The starting design was a nanobody modelled against a bacterial SCP orthologue domain-containing protein, with its CDR3 loop lying along a target strand. All structures here were computed, and every verdict on binding came from a predicted score for the interface, not from a measurement.

Target sequence: MPRRTIDDGDGRSALAAVQGGSTARADVATAVRWTLQRLAEDVPGNSVEVRVPPYAAVQAIPGPRHTRGTPPNVVETDAATWIALATGTLRWDEAVEAARVSASGSRADLTEFLPVRLAG

Starting nanobody: ELQLVESGGGLVQAGGSLTVSCAASGFAFSDFVVGWSRQAPGKERELVAAIFSRGWIYYADTVKGRFTISRDNAKNTLYLQMNSLKPEDTAMYYCAADVYRGNYRFIDDFEYWGQGTQVTVSG

Predicted complex (target, then binder):
Amino acid sequence: MPRRTIDDGDGRSALAAVQGGSTARADVATAVRWTLQRLAEDVPGNSVEVRVPPYAAVQAIPGPRHTRGTPPNVVETDAATWIALATGTLRWDEAVEAARVSASGSRADLTEFLPVRLAG
Amino acid sequence: ELQLVESGGGLVQAGGSLTVSCAASGFAFSDFVVGWSRQAPGKERELVAAIFSRGWIYYADTVKGRFTISRDNAKNTLYLQMNSLKPEDTAMYYCAADVYRGNYRFIDDFEYWGQGTQVTVSG
């Protein structure tokens, strides 16, 4: 089933391509999906949903879970912004200040968890 | 067996409105991510709108403000209301569904697809 799991080699290759200027959908999709996968693996939990449409969404980060209805803590952003945050070329506070992310809920602050640990 | 059957396509003038429907059988929509994708001749499929777990709704930028996705769980039917239609909206419209899988999901990649219903917008 989990054809939705991306191997680290494939993820790193796609990310390198995007950082090198690729705008190919496959490279962008793989880079977004892999970096979100790594976030969820590194900080498992259900307290924050991170959405990068149209490619992927993940629930991550320890804390209280709100399991009835819509999650109370949501981060949404586009692929370019997410990749910049995940790699550390853009800080969370800069992204919020520039209105490049939509953050809803008192716990929808990714400062402590960015950049994503993409090595090892 | 899971089946998705679209209906309601047709010819409409630019600026007009149309609603397409998708009847589902063999599963309950509440257990699935459901949505609409479209494909114009010579182009790749484009996710137009989707309803995800807990009611989150995605719209493509090209249709925001003009299209409304909704579902009726009692009738197991998905709808796409299309207003202010443009010739660029001409496409085969597909109903699509995917099962929820844990805390991680692709948004624009669906496992199940209907046969499609044609929408043609004349200028």

Residues are numbered sequentially along each chain, not by an antibody scheme. Binder N103, R105, I107 and D108 made backbone hydrogen bonds with target Q59, A57, Y55 and P54, respectively. Binder Y104 lay against target R33, Q37 and V58, and binder F106 against target R4 and R33. Salt bridges joined binder D98 to target R4, and binder D108 to target R25 and R33. From CDR2, W56 and Y58 rested on target R51 and P53.

The first step combined A28T, Y104M, F106I and I107L, and computed binding went down. Binder A28, in CDR1, had made no lasting contact, but the other three residues lay in the interface, where Y104 hydrogen-bonded to the backbone of target R33 and I107 covered target P53 through A56. The variant could not be placed reliably, and no single mutation could be blamed.

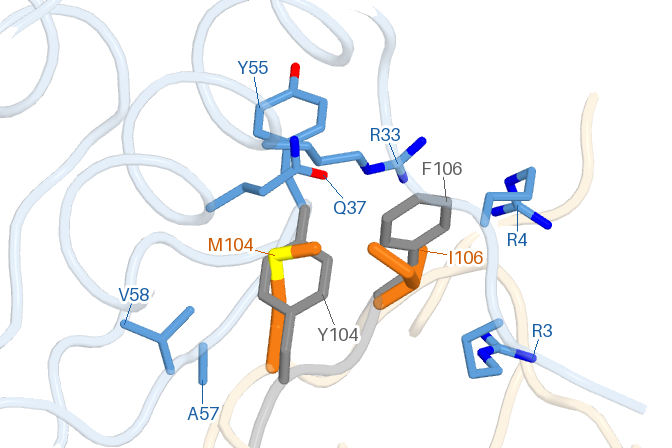
Y104M and F106I near target R4, R33, Q37 and V58, with old side chains gray, new ones orange and target residues blue. These views use one predicted model apiece and draw its polar contacts as dashes; the text goes by what most predictions agree on, which may be fewer bonds.

R54T, Y104F, F106I and I107L together scored below the starting design. Threonine removed a CDR2 positive charge that had been close to target R65, while phenylalanine at 104 lacked the hydroxyl for bonding to the target backbone. Any relief of repulsion apparently failed to offset the other changes, though the new pose was too uncertain to tell.

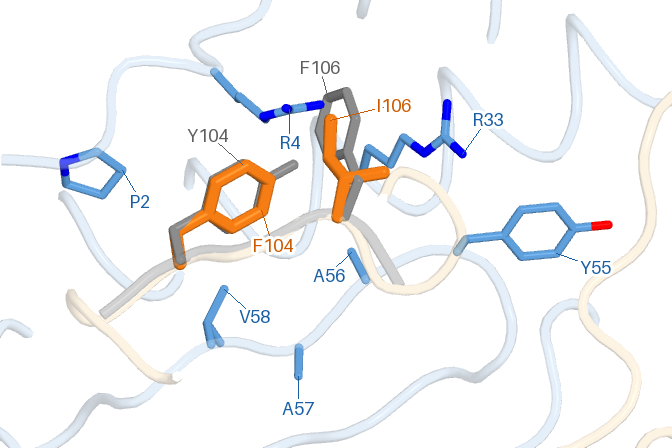
Y104F and F106I beside target R4, R33 and V58.

E111W, made alone, was predicted to be damaging. This CDR3 glutamate had only grazed target R3, and the tryptophan variant had no dependable placement, so the contacts did not explain the loss.

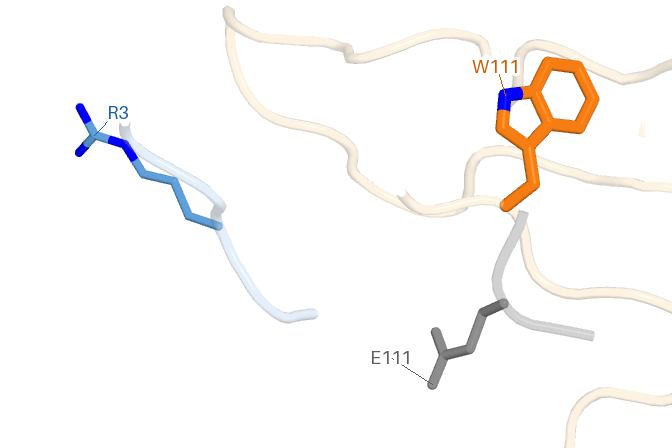
E111W next to target R3.

With V34M, Y104M, R105I and D109E, computed binding went up sharply. Binder M104 gave up the tyrosine's hydrogen bond and settled against target L36, Q37 and V58. I105 kept the backbone bond to target A57 and added packing there. Where D109 had scarcely reached target R4 and R33, the longer glutamate formed salt bridges with both. Binder Y100 also gained a hydrogen bond to target E49 and packing on A57 and V58, while M34 in CDR1 made no steady contact. Less positive charge and a better acidic reach plausibly suited this arginine-rich surface, but no mutation was isolated. All four were carried forward in the best design so far.

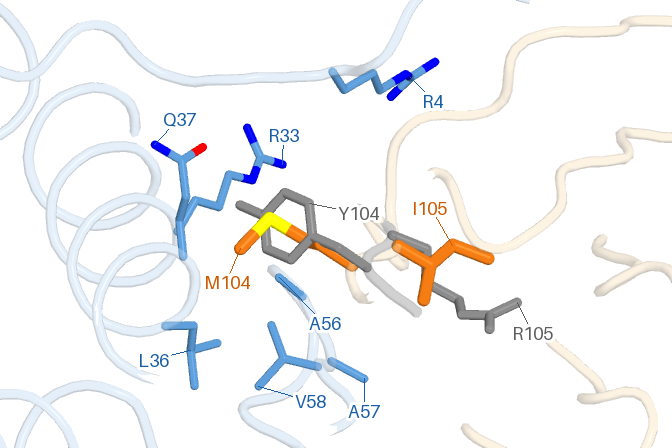
Y104M and R105I among target L36, Q37, A57 and V58.

On that background, R101K, N103G, I107L and E111R proved inferior by the score. Lysine lost the packing of binder R101 along target M1 through R4, and glycine lost the hydrogen bonds of N103 to target G45 and Q59. At 111, a salt bridge with target R4 became a meeting of like charges. L107 kept the isoleucine's contacts, which suggested that the trouble lay elsewhere.

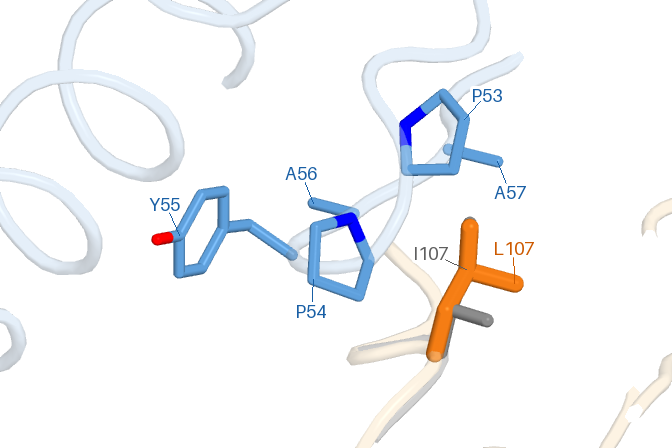
I107L against target P53 through A57.

Y58A was expected to reduce affinity greatly. The CDR2 tyrosine had covered target P53 and P54, whereas alanine hardly reached P53. Binder W56 and I107 lost their hold on that proline too. Aromatic rings pack well against prolines, and this one probably supported the whole cluster.

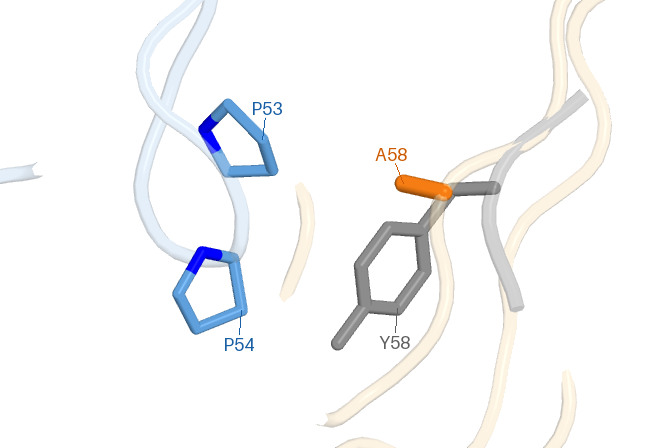
Y58A beside target P53 and P54.

The next step introduced F52Y, Y58F, F106D and D108K, and scored far below the best design so far. The CDR2 mutations added or removed a hydroxyl on rings touching target A57, P53 and P54. More drastically, F106D removed a ring lying on target R4, I6 and R33, and D108K reversed a charge paired with target R25 and R33. Lost packing and repulsion were likely causes, although no trustworthy pose emerged.

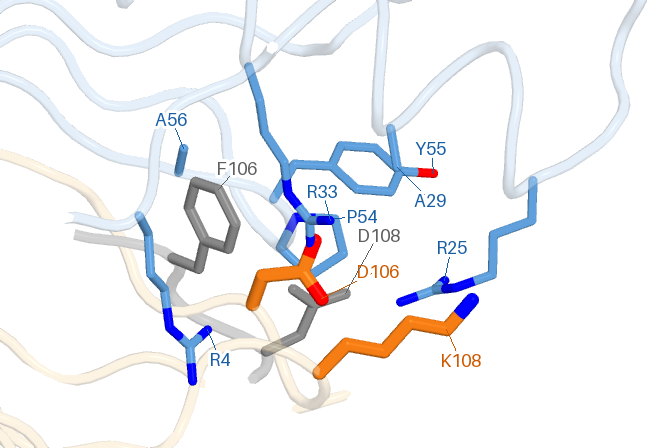
F106D and D108K, laid onto the earlier design's pose, near target R4, R25, R33 and P54.

Computed binding went down steeply with I105L, F106I, I107L and F110W. Binder residues 105 to 107 had fitted against target A57, R33 and P53, among others, while F110 had only brushed target R4. All four stayed hydrophobic, hinting that shape mattered, but the complex could not be modelled with confidence.

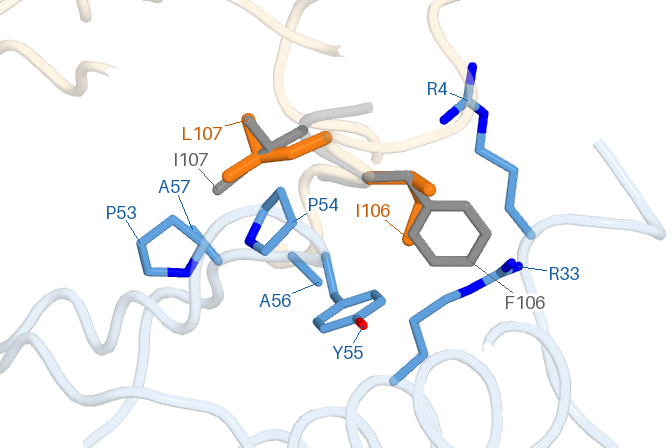
I107L and F106I near target R4, R33 and P53 through A57.

F106I by itself was predicted to be severely damaging. Phenylalanine had spanned target R4, I6 and R33, but isoleucine reached only R33, and binder I107 slipped off target P53. A flat ring can lie along arginine side chains in a way that a smaller, branched group apparently could not. This mutation may therefore have burdened the earlier combinations containing it.

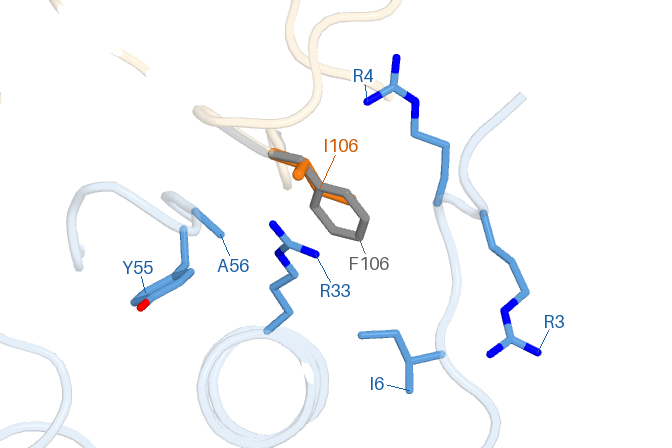
F106I among target R4, I6 and R33.

A variant carrying R54L, W56K, N103R and I107V was far inferior by the score. In the best design so far, binder R54 paired with target E49, W56 lay on target R51 and P53, N103 bonded to the target backbone, and I107 covered target P53 through A56. The mutations disturbed all these sites at once, and without a credible pose their effects could not be traced.

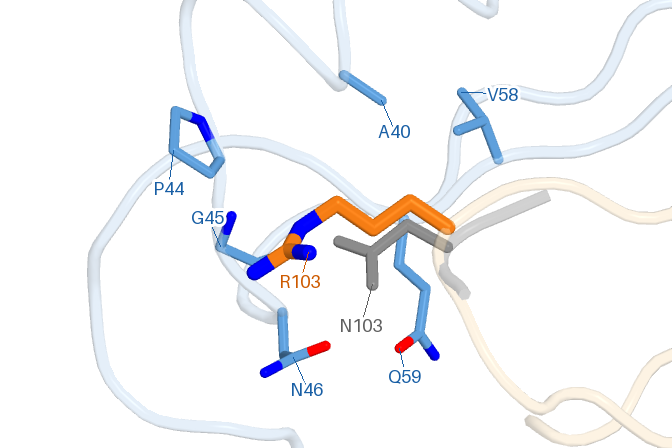
N103R near target G45, N46, V58 and Q59.

R54T, Y100S, M104L and F106I also sent computed binding far down. Threonine lost the salt bridge to target E49, and serine kept none of the contacts that Y100 had made with target E49 and A57 through Q59. L104 retained only target V58, and I106 only target R33. The interface thinned at every mutated site, although F106I alone had been enough for a large drop.

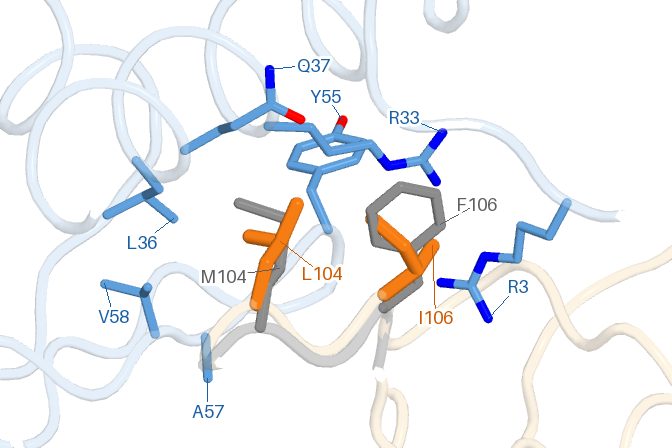
M104L and F106I beside target R33, L36, Q37 and V58.

Y100L, M104F, F106Y and D108L were jointly expected to reduce affinity by a wide margin. Leucine could supply neither the hydrogen bond from 100 to target E49 nor the salt bridges from 108 to target R25 and R33, and the other two mutations added bulk at packed sites. These remained chemical inferences, since the variant's position was unresolved.

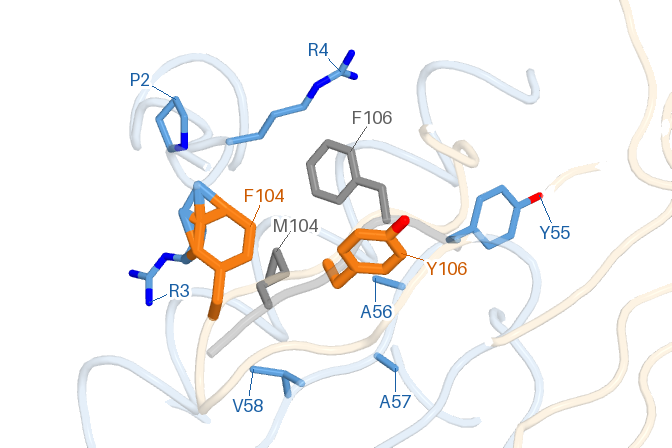
M104F and F106Y near target R4 and Y55 through V58.

The single mutation R54S scored above the best design so far. The CDR2 arginine had formed a salt bridge with target E49, whereas serine only skimmed target R51 and T70, so the contacts did not account for the gain. Removing a long, positive side chain near target R51 may have been worth more than the ion pair. R54S was carried forward.

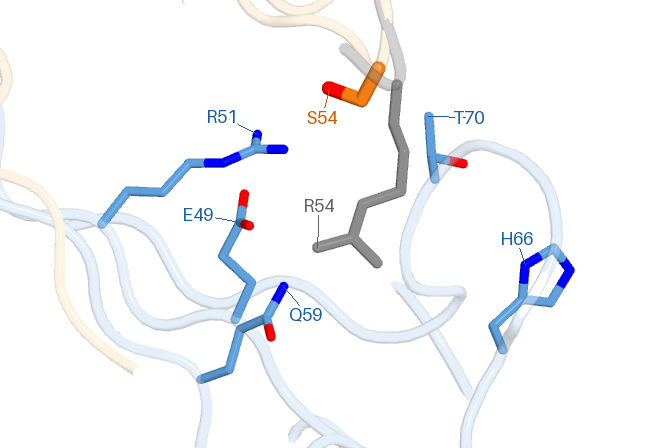
R54S with target E49, R51, Q59 and T70.

Adding W56M, R101L, G102S and F106I was predicted to be highly damaging. Binder residue 56 moved from target R51 and P53 to P72 and V74. L101 kept target R4 but lost P2 and R3, and S102 found no stable partner. I106 again held only target R33, and binder E109 lost its salt bridge to target R4. With F106I present, the cost of the others was unclear.

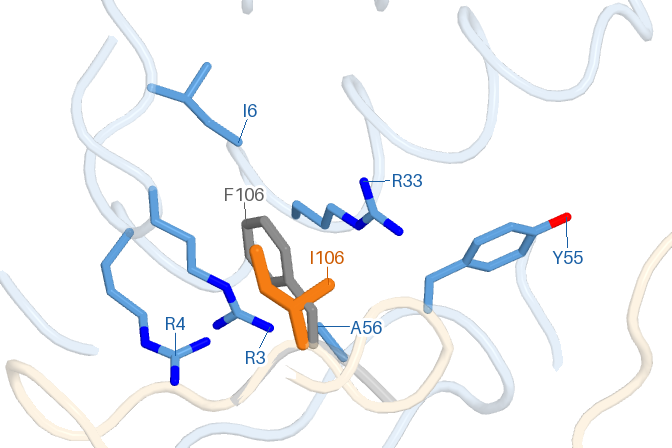
F106I alongside target R3, R4, I6 and R33.

F106L scored far below the best design so far. Like isoleucine, leucine touched target R33 but missed R4 and I6, and new packing of binder M104 on target R33 did not compensate. Two aliphatic replacements had now lost the same contacts, strengthening the case for the phenyl ring.

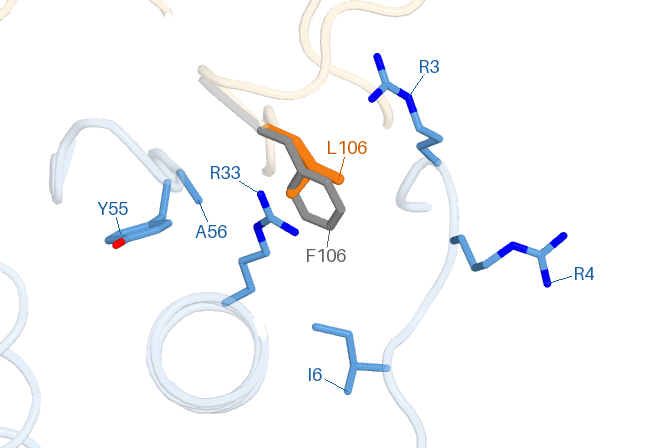
F106L among target R4, I6 and R33.

G102D left computed binding about the same. The CDR3 glycine had made only glancing contact with target R3, and aspartate formed a salt bridge to it. Binder E109, however, lost its bridge to target R4, so one ion pair may simply have replaced another. The mutation was not kept.

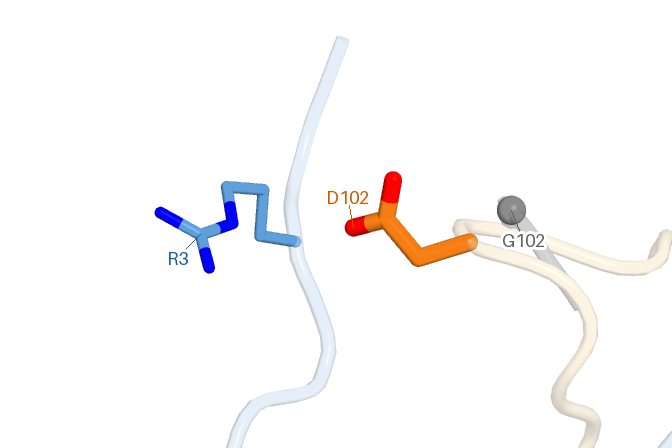
G102D next to target R3.

Y100Q was much inferior by the score. Tyrosine had hydrogen-bonded to target E49 while lying across A57, V58 and Q59. Glutamine held none of these, and binder W56 and Y58 lost packing on target P53 and P54, respectively. A polar group without the ring's reach and surface seemed insufficient.

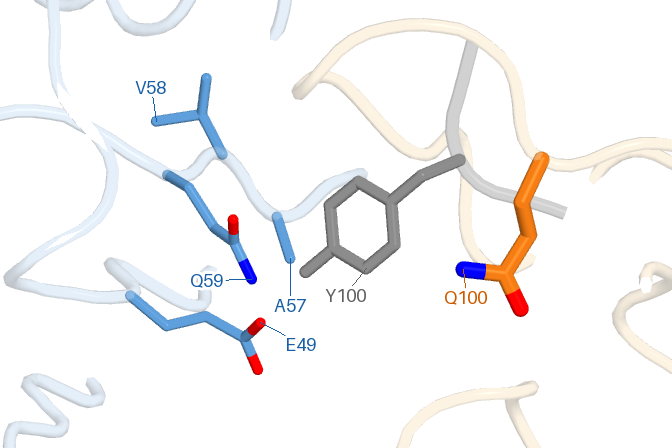
Y100Q near target E49, A57, V58 and Q59.

G102L was predicted to be tolerated, with no clear gain, and was not kept. Leucine exchanged the glycine's faint contact with target R3 for an equally faint one with T5. Binder M104 and E111 gained packing on target R33 and P2, while binder F106 and E109 lost their packing and salt bridge with target R4, changes that perhaps cancelled.

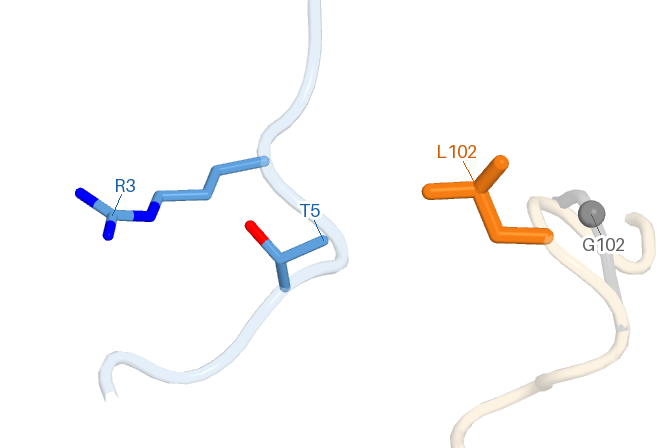
G102L beside target R3 and T5.

The best design overall carried V34M, R54S, Y104M, R105I and D109E. It scored far above the start and had a confidently predicted interface.

Final nanobody: ELQLVESGGGLVQAGGSLTVSCAASGFAFSDFVMGWSRQAPGKERELVAAIFSSGWIYYADTVKGRFTISRDNAKNTLYLQMNSLKPEDTAMYYCAADVYRGNMIFIDEFEYWGQGTQVTVSG

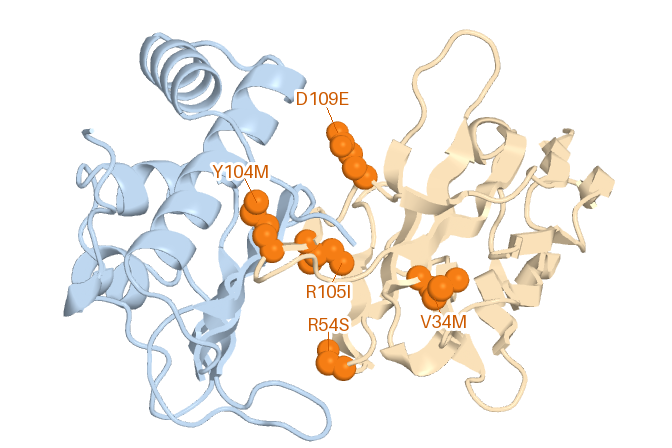
The whole final complex, with the target pale blue, the binder pale orange and side chains that differ from the start shown as orange spheres.

For this target, the predictions favored a CDR3 that paired its backbone with target P54 through Q59 and had aromatic support. Single mutations gave the clearest evidence for three binder residues: phenylalanine at 106 against target R4, I6 and R33, tyrosine at 100 across the strand and reaching target E49, and tyrosine at 58 on target P53 and P54. Contacts and combined mutations supported, less directly, binder W56, M104, I105 and I107 for hydrophobic packing, R101 for packing along the target's N-terminus, and N103 for hydrogen bonds. They also favored acids at binder 98, 108 and 109, facing target R4, R25 and R33.

Serine was preferred to arginine at binder 54, and position 102 accepted an acid or a leucine without benefit. The changes to avoid, by these predictions, were loss of the rings at binder 58, 100 and 106, even for another hydrophobic group at 106, and probably positive charges at binder 108 and 111, next to the target's arginines.